# Recognizing the strands and loops of a PEGA domain with an antibody Fv

A surface that mixes charged side chains, hydrophobic patches and exposed backbone poses a problem of compensation: a binder must cover the nonpolar parts while replacing the water it strips from polar groups. Here that surface belongs to a PEGA domain-containing protein from Myxococcota.

Target sequence: MPAPRPLQLASLRLFALLFALLPTACEVESAFARRAYLQMQIEPEHARVEIDERPSVSARLIREEPVELSVGKHVVTIRAEGYFPHDLLLDLPSGLTKVEVKLRELPP

Starting Fv: VH: EVQLQQSGPELVKPGASVKISCKASGYTFTDHFMNWVKQSHGKNLEWIGLIYPESGATRYNQKFKGKATLTVDKSSRTAYMELLSLTSEDSAVYYCARSRSNLNTPDVWGAGTTVTVSS VL: DIQMTQTTSSLSASLGDRVTISCRASQDIDDKLHWYQQKPDGTVNLLIFYTDWLQSGVPSRFSGSGSGTDYSLTISNLEQEDIATYFCQQGKDLPLTFGGGTKLEIK

Modelled complex:
């Protein structure tokens, strides 16, 4: 992206190109306002989390890094060997949501 | 694609027993509860019970204790229901349906097995 | 046991209509109310779970509402394929229990 010293040519074309490709401030704000982030603390730590029809992710990953989702309804299924699976029905607002889940162990 | 394939229709005499099957495909059989539901005369739906295939644990509607026995074969991904001491009141269509454990929501149903008890 | 009541046993409507089917529980079921469609050939499909959550693959013209003891299924813009019997089911407590069904016919 950094152009060498011919600033005159780069600045004129960059102004026209950047102006045409940049979203408006309203479009940028709308995009951020419509995003949700989900962070989960799950016991046991070896659990896997499936959100809607996405591939599952580890409980460790979603504990450390929130997952970006659309605002609104999401079905979250949590599974771990030795435990009953658990479904959460989340209606996410914009911004960060933190959830704690402890799975129920299978009887011996 | 998730499917539950039920065994074919049964015509049986009063006092006999019948065992009907429900073979699962397209999902991990041990991850979901399996329910059994009776439909009498195309109308009333009655929950018979459920089995958790991972452990073999069961829960029965009190009305069907002593009438129905639920089992699974994990290796063939098949759930079974045995009905004992059949009477004409047992003539019905019987469905298997899997569900999620904490929502009690049968979400995929078999096509049903018709049991006809006649003298 | 929790009793589920669908007072309307049958309903007749025209293509394109909006219909509402009611279901009442004998006690508060904490929104754990599910709706099923049983086609004339006996095929049973989950439509709505947990009051107003649409099952994957179900058309958006189906919707649910309610709380406490009173719940409804709404079908907008009726289509020929909507000829079926509709059942509610509570998932609050075992034994699971169903409403008596509402048979929908299209004139």
């Amino acid at each position: 992206m950094p152009a060498p010293r011919p600033l005159q040519l780069a600045s004129l074309r960059l102004f026209a190109l950047l102006f045409a490709l940049l979203p408006t401030a309203c479009e940028v704000e709308s995009a951020f306002a419509r995003r949700a982030y989900l962070q989960m603390q799950i016991e046991p730590e070896h659990a896997r989390v499936e959100i809607d029809e996405r591939p599952s992710v580890s409980a460790r990953l979603i504990r450390e890094e929130p997952v970006e989702l659309s605002v609104g309804k999401h079905v979250v299924t949590i599974r771990a060997e030795g435990y009953f699976p658990h479904d959460l029905l989340l209606d996410l607002p914009s911004g960060l949501t933190k959830v704690e889940v402890k799975l129920r162990e299978l009887p011996p | 694609e998730v499917q539950l394939q039920q065994s074919g229709p049964e015509l049986v005499k009063p006092g006999a027993s019948v065992k009907i099957s429900c073979k699962a495909s397209g999902y991990t059989f041990t991850d979901h509860f399996m329910n059994w539901v009776k439909q009498s005369h195309g109308k009333n739906l009655e929950w018979i019970g459920l089995i958790y295939p991972e452990s073999g644990a069961t829960r029965y509607n009190q009305k069907f204790k002593g009438k129905a026995t639920l089992t699974v074969d994990k290796s063939s991904r098949t759930a079974y229901m045995e009905l004992l001491s059949l009477t004409s009141e047992d003539s019905a269509v019987y469905y298997c349906a899997r569900s999620r454990s904490n929502l009690n929501t049968p979400d995929v149903w078999g096509a049903g097995t018709t049991v006809t008890v006649s003298s | 046991d929790i009793q589920m009541t669908q007072t309307t046993s049958s309903l007749s409507a025209s293509l394109g209509d909006r219909v509402t089917i009611s279901c009442r529980a004998s006690q508060d079921i904490d929104d754990k109310l599910h709706w099923y469609q049983q086609k004339p050939d006996g095929t049973v499909n989950l439509l709505i779970f947990y009051t107003d959550w649409l099952q994957s693959g179900v058309p958006s013209r189906f919707s649910g509402s309610g709380s406490g003891t009173d719940y409804s299924l709404t079908i907008s813009n009726l289509e020929q394929e909507d000829i079926a019997t509709y059942f509610c089911q509570q998932g609050k407590d075992l034994p699971l229990t169903f409403g008596g069904g509402t048979k929908l016919e299209i004139k």

Every structure and outcome described is computed, not measured. H: and L: mark the binder's heavy and light chains, each numbered sequentially, and unprefixed residues belong to the target. Each design is made from the current lead, initially the starting Fv, and compared with it.

## Design 1: H:p.Phe33Met and L:p.Trp53Lys

H:Phe33 in CDR-H1 rests against Phe84, while L:Trp53 in CDR-L2 covers Lys73, His74, Val75, Leu89 and Leu90. The variant is predicted to bind far less tightly than the current lead. No reliable pose emerges. Losing two aromatic surfaces is a plausible cause, though their contributions cannot be separated.

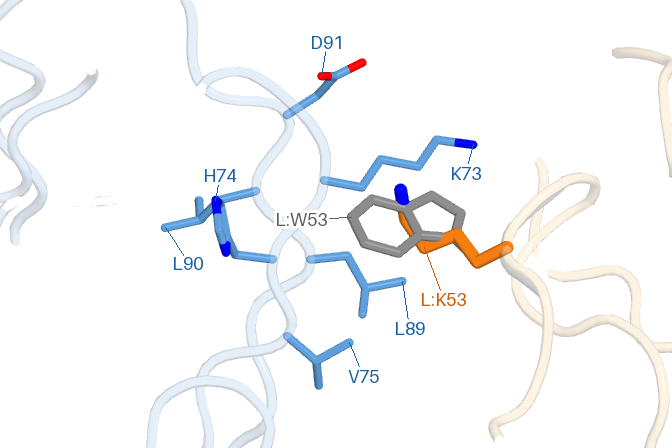
L:p.Trp53Lys, overlaid on the earlier pose near Lys73, Val75 and Leu89, with the old side chain gray, the new one orange and target residues blue. In every panel, a dashed line is a polar contact in that particular model; the description keeps to bonds found in a majority of the models.

## Design 2: H:p.Tyr52Phe and L:p.Tyr50His

H:Tyr52 in CDR-H2 contacts Phe84, Pro85 and Leu106, and L:Tyr50 in CDR-L2 meets Leu89. The computed effect on binding is favorable, and this design becomes the current lead. H:Phe52 keeps Pro85 and Leu106, L:His50 keeps Leu89, and H:Phe33 gains Pro85, although H:Arg100 loses its salt bridge to Asp87. Both tyrosine hydroxyls appear dispensable against these nonpolar partners.

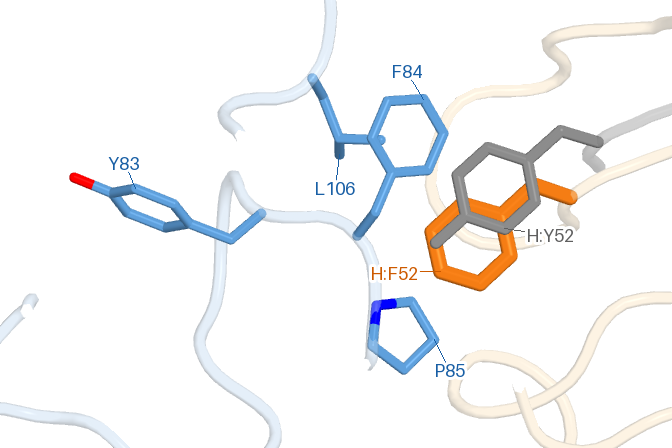
H:p.Tyr52Phe beside Phe84, Pro85 and Leu106.

## Design 3: H:p.Phe52Leu and H:p.Ser55Thr

H:Phe52 lies against Pro85 and Leu106, and its loop neighbor H:Ser55 grazes Leu106. With both mutations, binding is expected to decrease. H:Leu52 contacts Phe84 instead, H:Thr55 only brushes Leu106 and Pro107, and H:Phe33 loses Pro85. A ring probably spans this patch better than a branched chain.

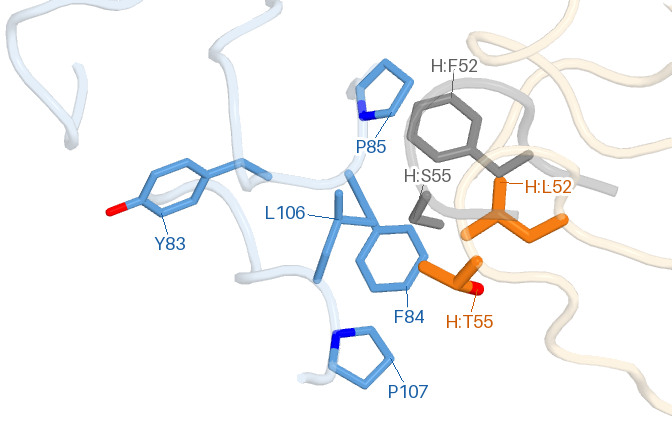
H:p.Phe52Leu and H:p.Ser55Thr with Phe84, Pro85, Leu106 and Pro107.

## Design 4: H:p.Arg100Met and H:p.Asn102Pro

In CDR-H3, H:Arg100 just reaches Asp87, while H:Asn102 contacts His86 and hydrogen-bonds to the Asp87 backbone. The takeaway is that predicted binding deteriorates sharply. The complex cannot be modelled with confidence. Proline lacks both asparagine's side-chain amide and a backbone NH, so it may disrupt pairing with the target strand.

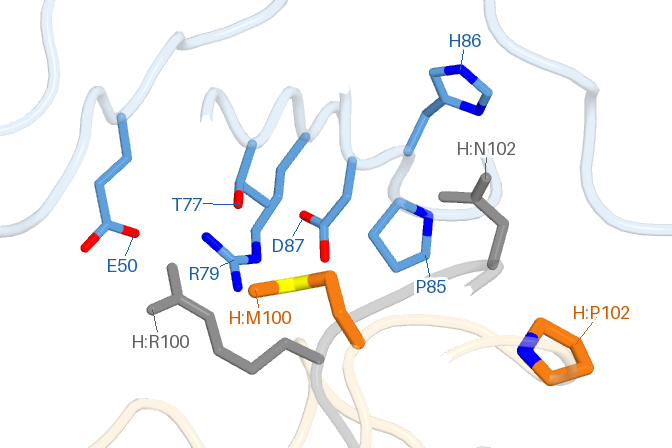
H:p.Arg100Met and H:p.Asn102Pro, overlaid on the earlier pose near His86 and Asp87.

## Design 5: H:p.Arg100Pro and H:p.Asn102Gln

The same residues facing His86 and Asp87 now become proline and glutamine. These mutations are predicted to undermine the interaction. Both new residues touch Asp87 and H:Gln102 retains His86, but the backbone hydrogen bond disappears, as does the bond from L:Ser56 to Glu53. Glutamine's extra methylene may misplace its amide.

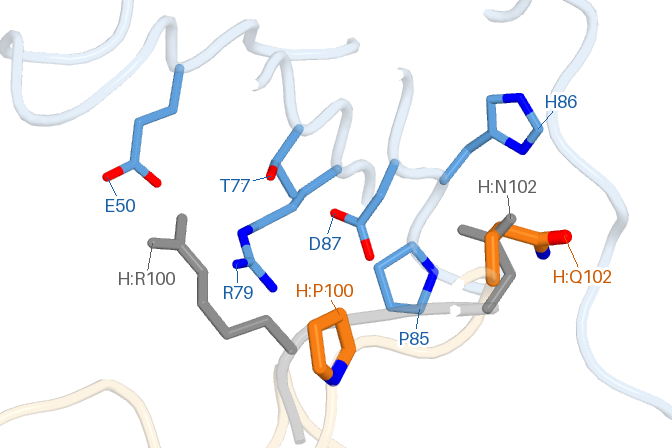
H:p.Arg100Pro and H:p.Asn102Gln with Pro85, His86 and Asp87.

## Design 6: L:p.Trp53Lys and L:p.Ser56Lys

L:Trp53 spans the patch around Lys73 and Leu89, and L:Ser56, also in CDR-L2, hydrogen-bonds to Glu53. This variant is expected to bind much more weakly than the current lead. Its placement is unresolved. A lysine near Glu53 might seem attractive, but the other lysine likely sacrifices broad packing and puts positive charge beside Lys73.

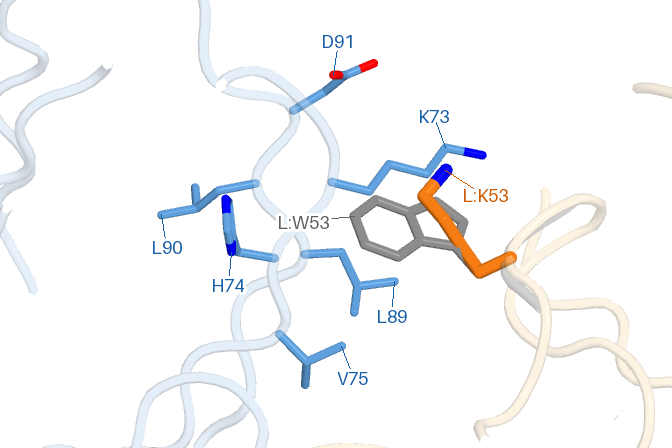
L:p.Trp53Lys, overlaid on the earlier pose near Lys73, His74 and Leu89.

## Design 7: H:p.Asp31Trp and H:p.Ser101Arg

H:Asp31 in CDR-H1 holds Arg79 through a salt bridge and a backbone hydrogen bond. H:Ser101 in CDR-H3 skims Pro85, His86 and Asp87. The predicted effect on binding is unfavorable. H:Trp31 merely leans on Arg79, while H:Arg101 reaches Phe84 but approaches the target's Arg104. Poorer charge pairing, with lost packing by H:Phe33, probably outweighs new polar contacts from H:Arg100.

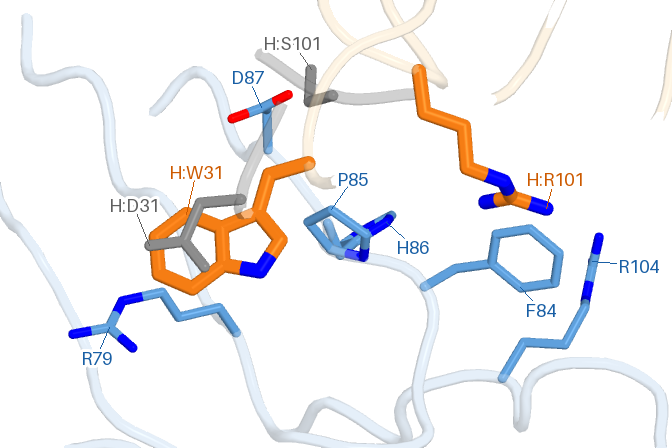
H:p.Asp31Trp and H:p.Ser101Arg with Arg79, Phe84 and Arg104.

## Design 8: H:p.Ser101Gly and H:p.Asn102Asp

H:Ser101 makes only glancing contacts, whereas H:Asn102 engages His86 and the Asp87 backbone. Once both are replaced, binding is expected to increase, making this the current lead. Both new residues hydrogen-bond to Asp87 through their backbones, H:Asp102 also bonds to His86, and H:Arg100 reaches Glu50. Glycine may let the loop settle closer, offsetting the like charges of H:Asp102 and Asp87 and some lost packing by H:Phe33 and H:Phe52.

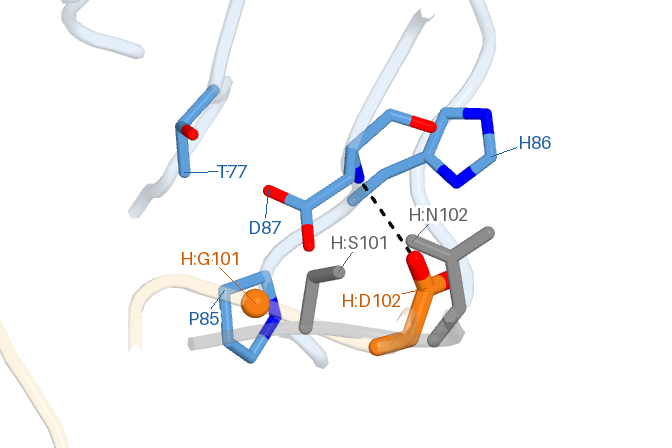
H:p.Ser101Gly and H:p.Asn102Asp beside His86 and Asp87.

## Design 9: H:p.Asp31Arg and L:p.Trp53Glu

H:Asp31 sits against Arg79, and L:Trp53 against Lys73, Leu89 and Leu90. In short, modelled binding deteriorates greatly. No dependable pose is found. Arginine could repel Arg79, and glutamate, although complementary to Lys73, is unlikely to replace an indole over two leucines.

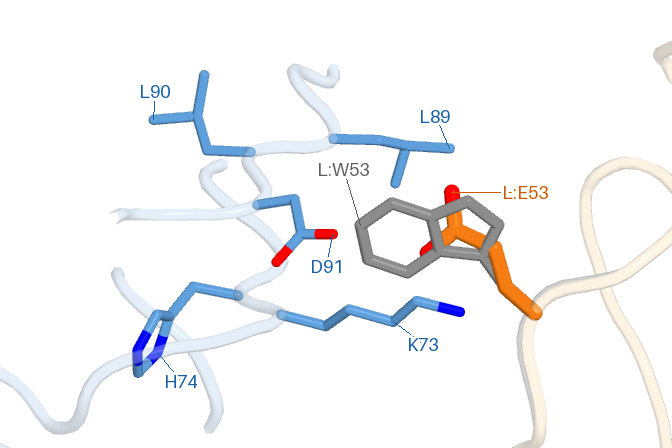
L:p.Trp53Glu, overlaid on the earlier pose near Lys73, Leu89 and Leu90.

## Design 10: H:p.Phe33Trp and H:p.Thr105Val

H:Phe33 touches Pro85, while H:Thr105 in CDR-H3 has no persistent target partner. Owing to this pair, the predicted interaction is reinforced, and the design becomes the current lead. H:Trp33 meets Phe84, H:Phe52 recovers Pro85 and Leu106, and H:His32 trades Glu50 for Arg79. The larger ring may fill the patch better, though H:Val105, still without steady contact, could help indirectly.

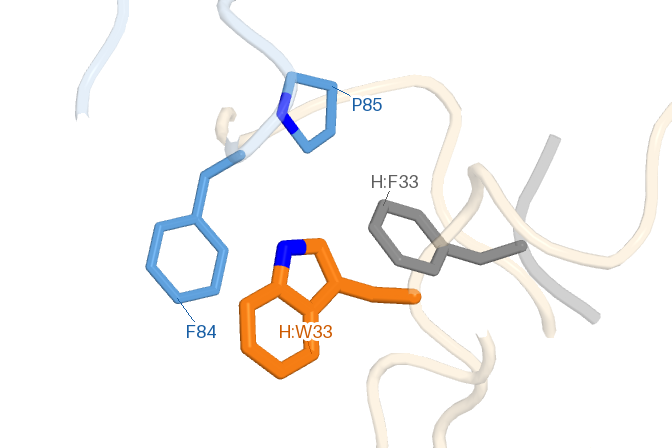
H:p.Phe33Trp beside Phe84 and Pro85.

## Design 11: H:p.Arg100Gln and H:p.Gly101Tyr

H:Arg100 now forms salt bridges with Glu50 and Glu53 and hydrogen bonds with Thr77 and the Asp52 backbone. The H:Gly101 backbone bonds to Asp87. The variant is predicted to bind far less tightly. No trustworthy pose results. Glutamine cannot form salt bridges, and tyrosine may crowd the loop.

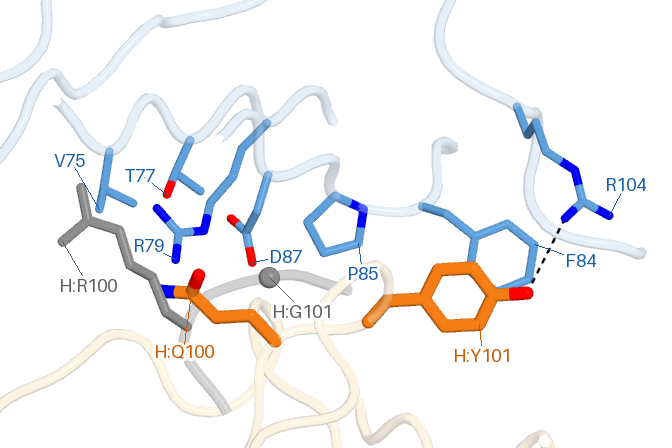
H:p.Arg100Gln and H:p.Gly101Tyr with Thr77, Arg79 and Asp87.

## Design 12: H:p.Asn104Pro and L:p.Gln55Arg

Neither H:Asn104 in CDR-H3 nor L:Gln55 in CDR-L2 consistently touches the target. The computed verdict on binding is strongly unfavorable. Their replacements make no lasting contact either, so the contacts leave this result unexplained.

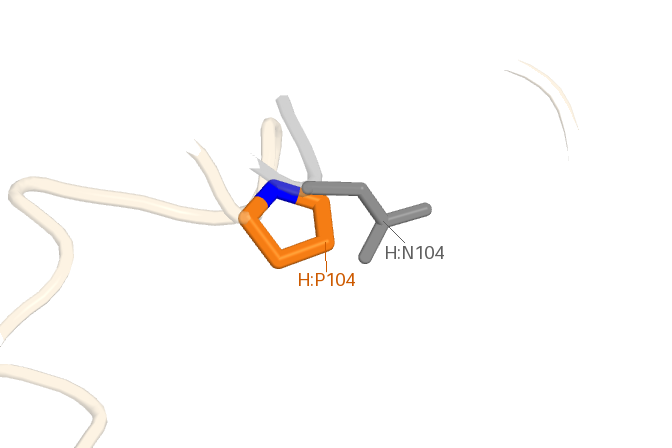
H:p.Asn104Pro, with no target residue close enough to draw.

## Design 13: H:p.Asn104Pro and H:p.Asp107Gly

Like H:Asn104, H:Asp107 lies in CDR-H3 without a stable target partner. With this pair, binding is expected to fall steeply. Neither replacement engages the target, yet H:Glu54 loses its contacts with Glu81 and Gly82. The proline shared with design 12 may distort CDR-H3, although it is never tested alone.

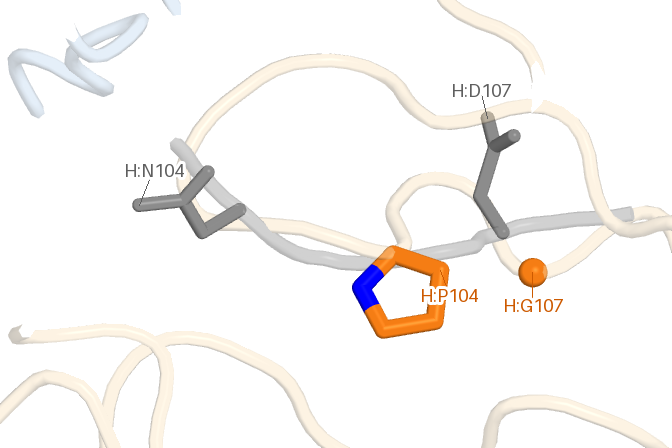
H:p.Asn104Pro and H:p.Asp107Gly, with the old binder overlaid on the new pose and no target residue near enough to draw.

## Design 14: H:p.Gly101Arg and L:p.His50Phe

H:Gly101 bonds to Asp87 through its backbone, and L:His50 rests on Leu89. The upshot is a severe loss of predicted binding. The binding geometry is uncertain. Bulk and charge at H:101 are the likelier cause, since the Leu89 contact accommodates both tyrosine and histidine.

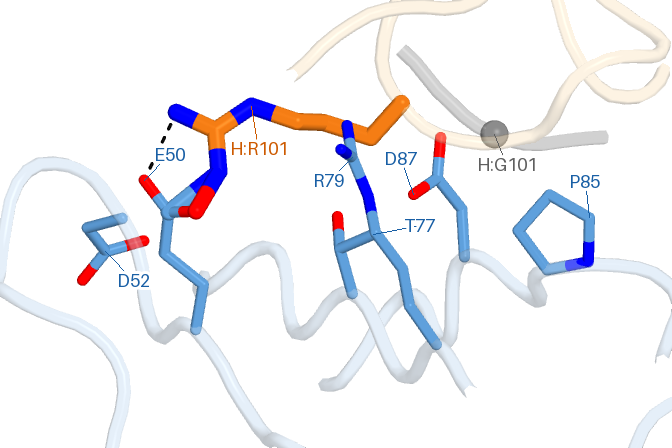
H:p.Gly101Arg with Arg79, Pro85 and Asp87.

## Design 15: H:p.Glu54Thr and H:p.Gly101Tyr

H:Glu54 in CDR-H2 contacts Leu106 and the like-charged Glu81 and bonds to the Gly82 backbone, while H:Gly101 bonds to Asp87. Because of these mutations, the modelled interaction is badly undermined. H:Thr54 only grazes Leu106, H:Tyr101 lies on Pro85, and H:Arg100 shifts from Glu50 toward Asp87. Lost hydrogen bonds probably cost more than relieving the repulsion saves.

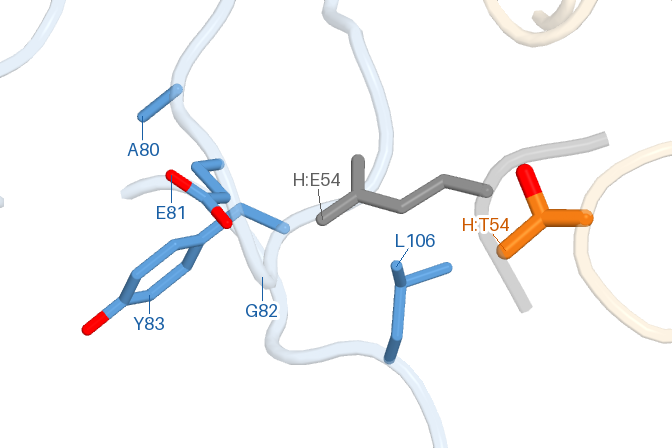
H:p.Glu54Thr with Glu81, Gly82 and Leu106.

## Design 16: H:p.Ser55Thr and H:p.Arg100Lys

H:Ser55 touches Leu106, and H:Arg100 links Glu50, Asp52, Glu53 and Thr77. The variant is expected to bind much less tightly. H:Thr55 retains Leu106, but H:Lys100 merely brushes Asp87, and H:Glu54 loses its packing and hydrogen bond. Positive charge alone seems insufficient, as lysine lacks the planar array of donors in a guanidinium group. The threonine, also present in design 3, may contribute.

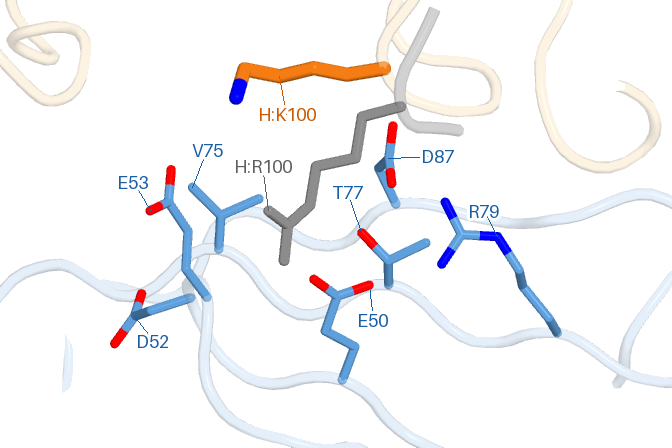
H:p.Arg100Lys with Glu50, Asp52, Glu53, Thr77 and Asp87.

## Design 17: H:p.Asp31Ser and L:p.Asp52Met

H:Asp31 forms a salt bridge with Arg79, and L:Asp52 in CDR-L2 forms one with Lys73. The prediction for binding is unfavorable. H:Ser31 keeps a backbone hydrogen bond to Arg79, while L:Met52 scarcely reaches Lys73. Removing both ion pairs is the likely cause.

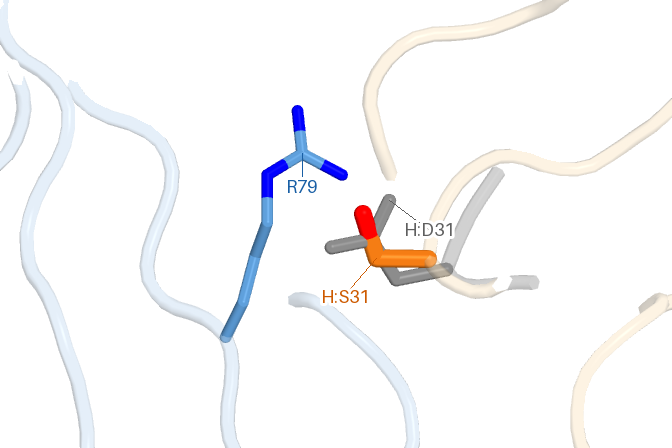
H:p.Asp31Ser beside Arg79.

## Design 18: H:p.Leu103Arg and L:p.Trp53Tyr

H:Leu103 in CDR-H3 contacts Asp87 and Leu89, bonding to the former through its backbone. L:Trp53 covers the adjoining patch. After both mutations, binding is expected to drop sharply. L:Tyr53 keeps Lys73, Val75 and Leu89 and bonds to the Leu90 backbone, but H:Arg103 loses leucine's contacts and nears the target's Arg104. Salt bridges to Arg79 and Glu50 also vanish. Charge at a nonpolar contact may unsettle the heavy chain, and the smaller ring may add to the loss.

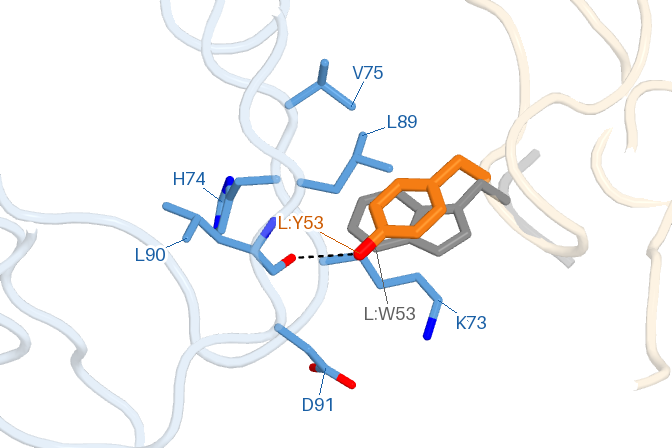
L:p.Trp53Tyr with Lys73, Val75, Leu89 and Leu90.

## The resulting Fv

Design 10 is the best overall, with predicted binding far better than that of the starting Fv. It carries H:p.Phe33Trp, H:p.Tyr52Phe, H:p.Ser101Gly, H:p.Asn102Asp, H:p.Thr105Val and L:p.Tyr50His, and its interface is modelled with confidence.

Final sequence: VH: EVQLQQSGPELVKPGASVKISCKASGYTFTDHWMNWVKQSHGKNLEWIGLIFPESGATRYNQKFKGKATLTVDKSSRTAYMELLSLTSEDSAVYYCARSRGDLNVPDVWGAGTTVTVSS VL: DIQMTQTTSSLSASLGDRVTISCRASQDIDDKLHWYQQKPDGTVNLLIFHTDWLQSGVPSRFSGSGSGTDYSLTISNLEQEDIATYFCQQGKDLPLTFGGGTKLEIK

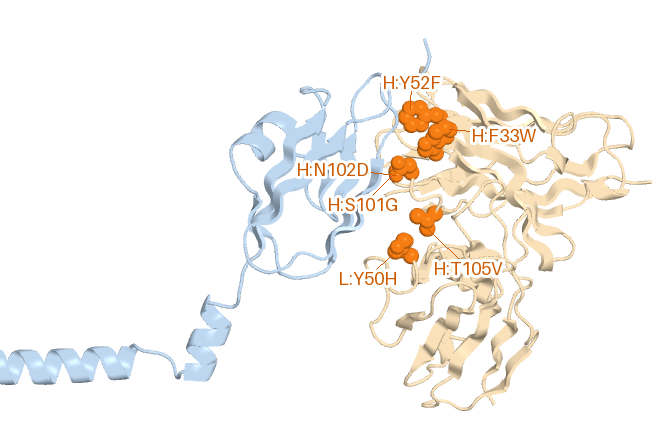
The whole final complex, with the target pale blue, the binder pale orange and side chains that differ from the start as orange spheres.

## What this target wants from a binder

Because the mutations come in pairs, individual preferences remain inferences. At the center, the predictions favor a close-fitting CDR-H3: arginine at H:100 for Glu50 and Glu53, glycine at H:101 for backbone bonding to Asp87, a short hydrogen-bonding aspartate at H:102 for His86, and leucine at H:103 for Leu89.

On either side they favor rings, with H:Trp33 and H:Phe52 over the Phe84, Pro85 and Leu106 patch, and L:His50 and the broad L:Trp53 around Leu89. Carboxylates complete the interface, H:Asp31 pairing with Arg79, L:Asp52 with Lys73, and H:Glu54 with the Gly82 backbone.

The predictions disfavor designs that put charge at L:53 or arginine at H:103, add bulk at H:101, introduce proline into CDR-H3, or replace H:Arg100, even with lysine.